Side-chain replacements in a nanobody against thioredoxin

The target was thioredoxin from Gammaproteobacteria: MTNQVIKLNDQNFESLNKKDAKLVVRLWAEWCAPCQMMSPIYEQVADNLADENIIMGELNIDDFPSVAAKLAVRSIPTVVVFKNGKEINRSVGMMPAPELQALILKD

The starting binder was a nanobody, numbered here sequentially along its chain: EVQLVESGGGLVQPGRSLTLSCAASGSLSSTKWAGWYRQAPGKQRELVAAIYEDSTRYADSVKGRFTISRDNAKNSIYLQMNSLRPEDTALYYCARGDSYSSADKYWGQGTQVTVSS

A model of the two together, with the target as the first chain:
Amino acid sequence: MTNQVIKLNDQNFESLNKKDAKLVVRLWAEWCAPCQMMSPIYEQVADNLADENIIMGELNIDDFPSVAAKLAVRSIPTVVVFKNGKEINRSVGMMPAPELQALILKD
Amino acid sequence: EVQLVESGGGLVQPGRSLTLSCAASGSLSSTKWAGWYRQAPGKQRELVAAIYEDSTRYADSVKGRFTISRDNAKNSIYLQMNSLRPEDTALYYCARGDSYSSADKYWGQGTQVTVSS
Repeated sequence: MTNQVIKLNDQNFESLNKKDAKLVVRLWAEWCAPCQMMSPIYEQVADNLADENIIMGELNIDDFPSVAAKLAVRSIPTVVVFKNGKEINRSVGMMPAPELQALILKD
Repeated sequence: EVQLVESGGGLVQPGRSLTLSCAASGSLSSTKWAGWYRQAPGKQRELVAAIYEDSTRYADSVKGRFTISRDNAKNSIYLQMNSLRPEDTALYYCARGDSYSSADKYWGQGTQVTVSS
């Protein structure tokens, strides 16, 4: 079964970040070509990690700029990993699936 | 600041070719990524082709038919469109960035490509 990437907003970001799971947030925008090139990579990693206790989400920074500002995101694509409501990892730029998967699984 | 202007669109018959140009107002030597997008009436804008560093990527619907390139000496980004089909009819836009974040986030007027017999 394909793991769905959750579309985040200012409300569900907060509630999902309180769950007993890692929350992964990819920040993107329509005008960002490398963000769009990364989308199939991100979906592949979500499928690969479907059996893990990990929530894979994405947030459009033009639709929800307050969340992007709260996370101090200045460049996109950016991936931020949360555990227990606390940011534990962050990476800026497009990356291949193995590198992205390693970022997410790292503690 | 680099400004981009699209050109080269037109009305063509199916199976023909067009080359779209994206002229920059300044040097493209600092460009990290560039992309061509299209928007058909009533549809969402979609990425058609992109260059990121040394890599290229194409939408599945255009693979083997379209080629993105850039020429820093001419301050231009190109989209070579071969074997055009009616479903390629759209307004075509280009965009670029000189870092992971885009310097330009608005869409220009684009260049219209119409493929019809």

The site on the target comprised loop residues E30 to C32, helical residues A33, P34, Q36, M37 and I41, the S75 to P77 loop, and V92, G93, M94 and P96. All structures and binding changes here were computed predictions, not laboratory observations. Each step modified the best design so far, the incumbent.

1. The first replacement was K105F in CDR3, where the lysine's contacts were unknown because the starting binder could not be placed reliably. The complex was predicted to form less readily, and the starting design stayed. The variant's placement was also uncertain, leaving no structural explanation.

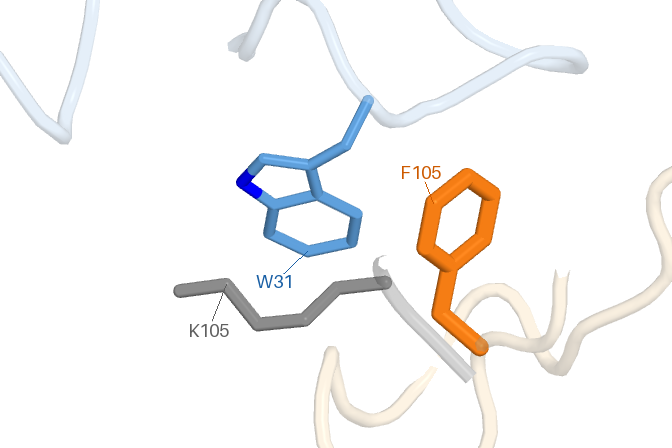
K105F near target W31, with the old binder laid onto the new pose, the old side chain gray, the new one orange and target residues blue. The close-ups each come from a single predicted structure, whose polar contacts are dashed; the text counts only contacts that most of the models share.

2. S102A removed a hydroxyl from CDR3, again with no known contacts. The modelled complex appeared about as stable as the incumbent's, and the replacement was dropped. There was still no dependable pose.

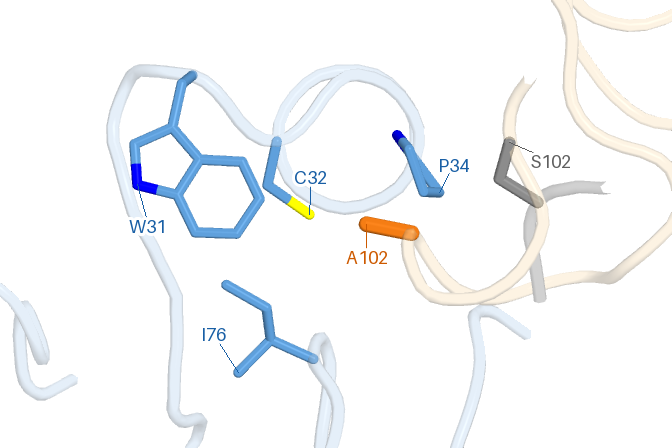
S102A near target W31, C32, P34 and I76, with the old binder laid onto the new pose.

3. K105T returned to the unplaced lysine. Predicted binding improved greatly, and this became the incumbent. The binder now had a definite pose, although T105 made no lasting target contact. A small, β-branched residue may have suited the loop's conformation better than lysine or phenylalanine.

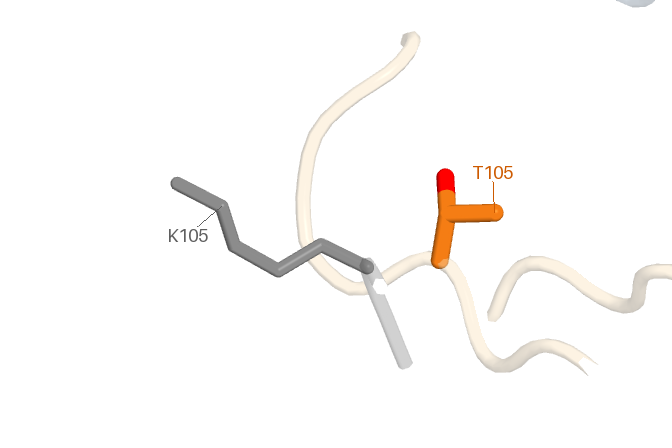
K105T, with the old binder laid onto the new pose and no target residue close enough to draw.

4. S102Y replaced a serine that lay against target W31 and I76, hydrogen bonding to the I76 backbone through both its backbone and side chain. The variant was predicted to bind tighter and was kept. Y102 preserved the backbone bond and covered target W31, C32 and P34, while binder S101 gained a hydrogen bond to target S75. The ring's fit on this nonpolar patch probably outweighed the lost side-chain bond.

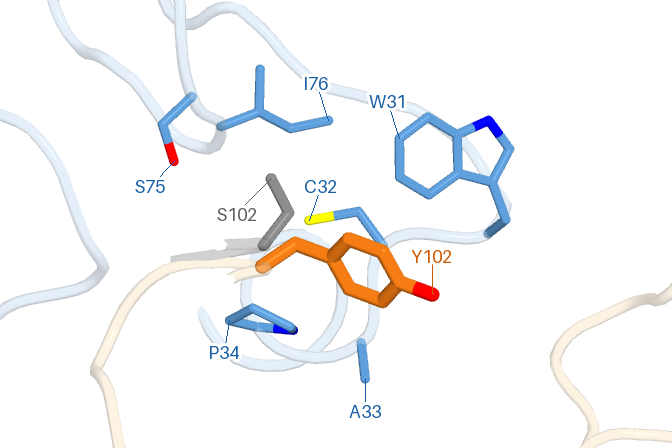
S102Y beside target W31, C32, P34 and I76.

5. S101T+Y102A+A103E altered the serine bonded to target S75, the tyrosine on the W31 patch, and an alanine with no persistent contact. The complex was predicted to form far less readily, so the incumbent stayed. T101 met target V92, E103 hydrogen bonded to target S75, and A102 retained the tyrosine's partners. Lost bulk or the cost of burying a charge might have been responsible, but neither was tested alone.

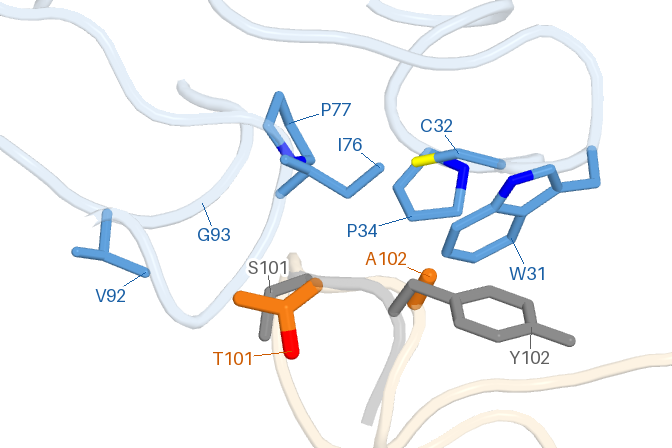
Y102A and S101T with target W31, C32, P34, I76 and V92.

6. S55Y enlarged a CDR2 residue that only grazed target M37. The modelled complex appeared less stable than the incumbent's, and the serine stayed. The tyrosine also just brushed M37, so it apparently added bulk without useful packing in this setting.

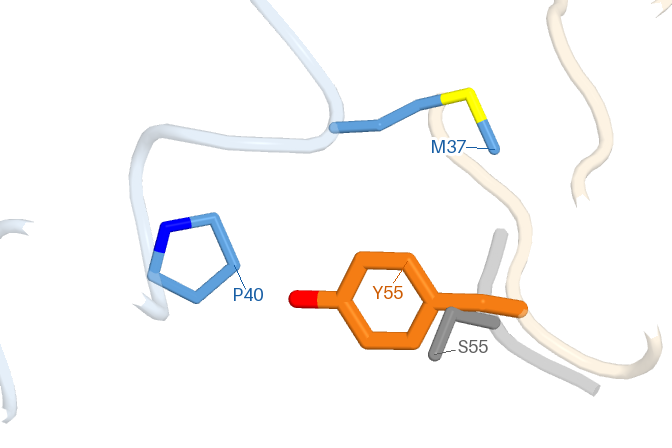
S55Y near target M37 and P40.

7. Next came Y52L+R57Y+S101T. Y52 had rested on target M37 and M94, R57 had bonded to the target's Q36 backbone and touched M37 and P40, and S101 had bonded to target S75. Computed binding improved, and all three were carried forward. L52 now met target M94, Y57 met Q36 and T101 met V92, while binder Y102 lost target P34. Trading hydrogen bonds for packing may have helped, though no single replacement could be credited.

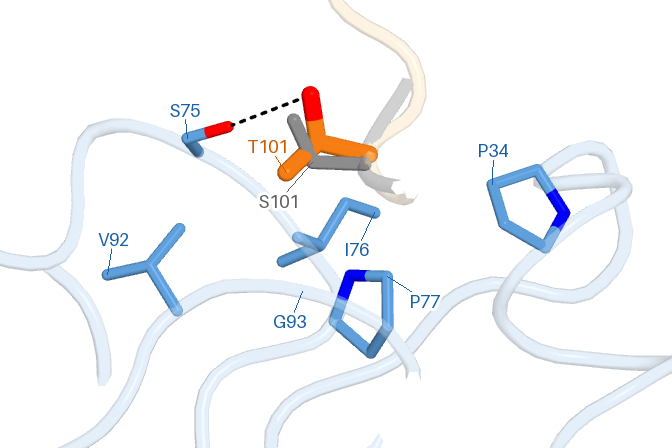
S101T among target S75, I76, P77, V92 and G93.

8. Y102I replaced the ring lying on target W31 and C32. Variant and incumbent were predicted to bind about equally, so tyrosine stayed. I102 kept those contacts and the backbone bond and added packing against target I76, while binder L47 reached target W31. Aromaticity seemed dispensable here.

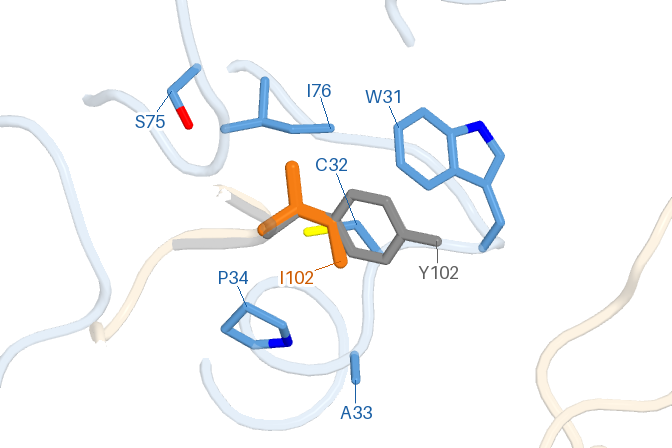
Y102I beside target W31, C32 and I76.

9. W33F shrank the CDR1 tryptophan that covered target A33 and P34. The complex was predicted to form far less readily, and the replacement was discarded. F33 held A33 but lost P34, and a new hydrogen bond from binder Y37 to the target's A33 backbone did not compensate. The broad indole probably fitted this end of the helix better.

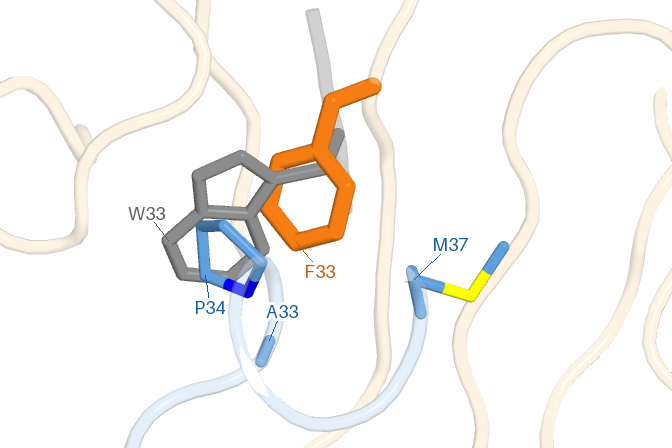
W33F facing target A33, P34 and M37.

10. W33F+T56M+Y57L changed that tryptophan again, along with a threonine skimming target M37 and the tyrosine on target Q36. The modelled complex appeared far less stable, and the incumbent remained. No reliable pose emerged. Since W33F alone had been costly, the other two replacements could not be judged.

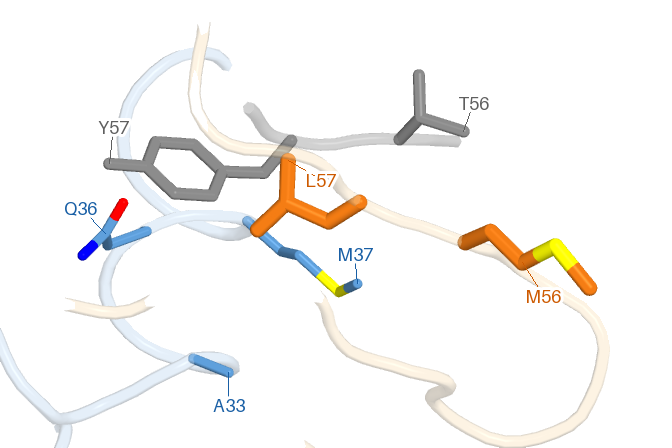
Y57L and T56M near target A33, Q36 and M37.

11. S55Y was tried on the current incumbent, whose serine still only grazed target M37. Predicted binding improved, and the variant took over. Y55 settled against target M37, I41 and M94, while binder L52 lost M94. The contrast with step 6 pointed to the replacements of step 7; perhaps the smaller residue at binder position 52 had opened this hydrophobic patch to the ring.

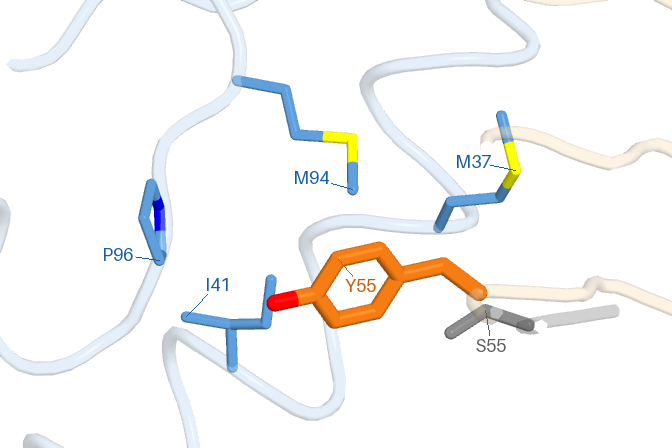
S55Y with target M37, I41, M94 and P96.

12. Y102I was repeated, with the tyrosine still on target W31 and C32. The two designs were expected to bind about the same, and the incumbent stayed. I102 again added packing on target I76. Elsewhere, binder W33 reached target M37, L52 regained M94, and T101 hydrogen bonded to S75. These extra contacts brought no evident advantage.

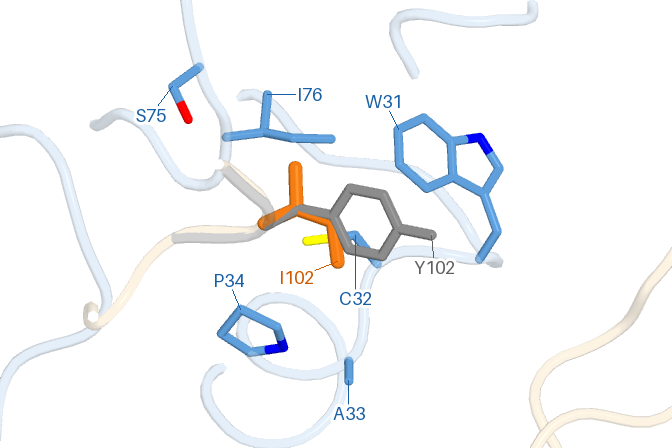
Y102I among target W31, C32, P34, S75 and I76.

13. W33I+A50W+Y57T changed the tryptophan on target A33 and P34, the alanine against target A33 and M37, and the tyrosine on target Q36. The complex was predicted to form far less readily, and all three were dropped. The binder could no longer be placed with confidence. Losing the indole at position 33 or crowding position 50 could have contributed.

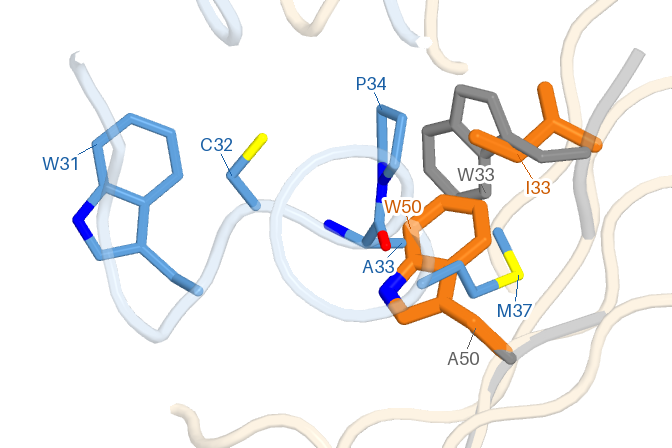
A50W and W33I near target A33, P34 and M37, with the variant laid onto the earlier design's pose.

14. W33L put an aliphatic side chain where the indole covered target A33 and P34. The modelled complex appeared far less stable, so tryptophan stayed. L33 touched target P34 and M37 but not A33; binder A50 also lost target M37, and binder Y100 lost target G93. Like phenylalanine, leucine seemed too small to span both of the tryptophan's partners.

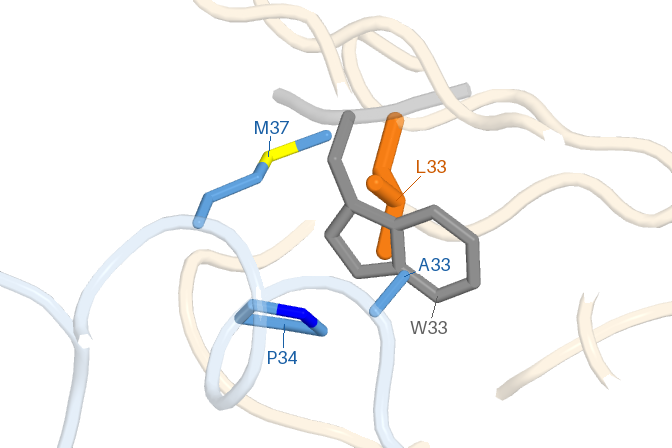
W33L facing target A33, P34 and M37.

15. Y102L again replaced the tyrosine on target W31 and C32. Computed binding fell sharply, and the incumbent remained. Yet L102 kept those partners and the backbone bond, added packing on target P34 and I76, and showed the same gains elsewhere as step 12. The contacts did not explain the loss, though leucine's branching might have fitted less comfortably than isoleucine's.

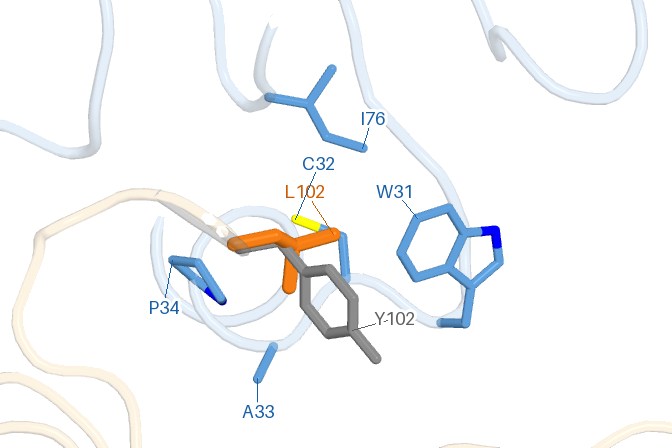
Y102L beside target W31, C32, P34 and I76.

16. L52T replaced a CDR2 leucine that by now rested on target M37. The variant was predicted to bind more weakly and was set aside. T52 still touched M37, and binder W33 gained that contact, but binder Y55 lost it. The smaller, more polar threonine probably supported this hydrophobic cluster less well.

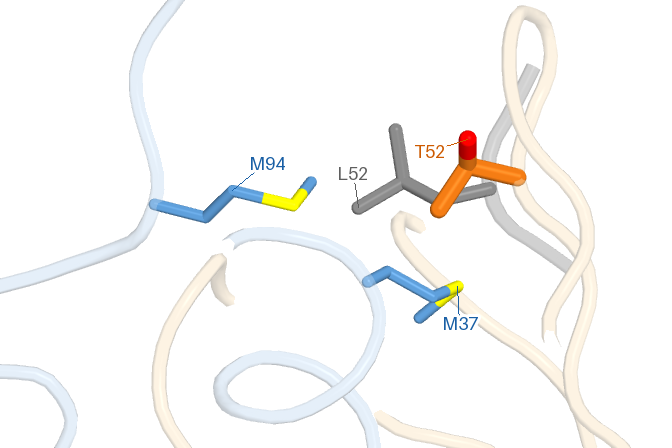
L52T near target M37 and M94.

The best design came from step 11, carried Y52L+S55Y+R57Y+S101T+S102Y+K105T, and was predicted to bind far better than the start, with a confidently modelled interface: EVQLVESGGGLVQPGRSLTLSCAASGSLSSTKWAGWYRQAPGKQRELVAAILEDYTYYADSVKGRFTISRDNAKNSIYLQMNSLRPEDTALYYCARGDSYTYADTYWGQGTQVTVSS

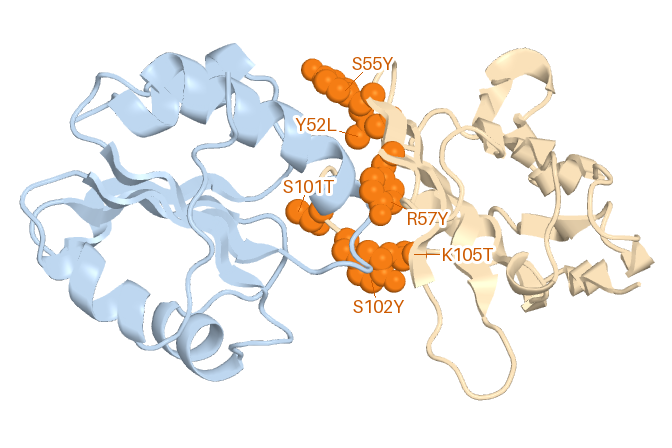
The final complex, with the target pale blue, the binder pale orange and side chains that differ from the start as orange spheres.

Overall, the predictions favored well-fitted nonpolar packing around backbone hydrogen bonds, which joined binder Y100 to target M94 and binder Y102 to target I76. In CDR3 they favored tyrosine or isoleucine at 102, on target W31 and C32, and threonine at 105 despite its lack of steady contact. T101, against target S75 and V92, was retained only as part of a group.

On the target's helix, they favored binder tryptophan at 33 across A33 and P34, leucine at 52 on M37, and tyrosine at 55 over M37, I41 and M94, the last only once Y52L+R57Y+S101T was present. Binder Y37, L47, A50 and Y57 completed the interface but were never varied alone. The predictions argued against smaller residues at binder position 33, leucine at 102, threonine at 52 and phenylalanine at 105, and against assuming that more contacts meant tighter binding.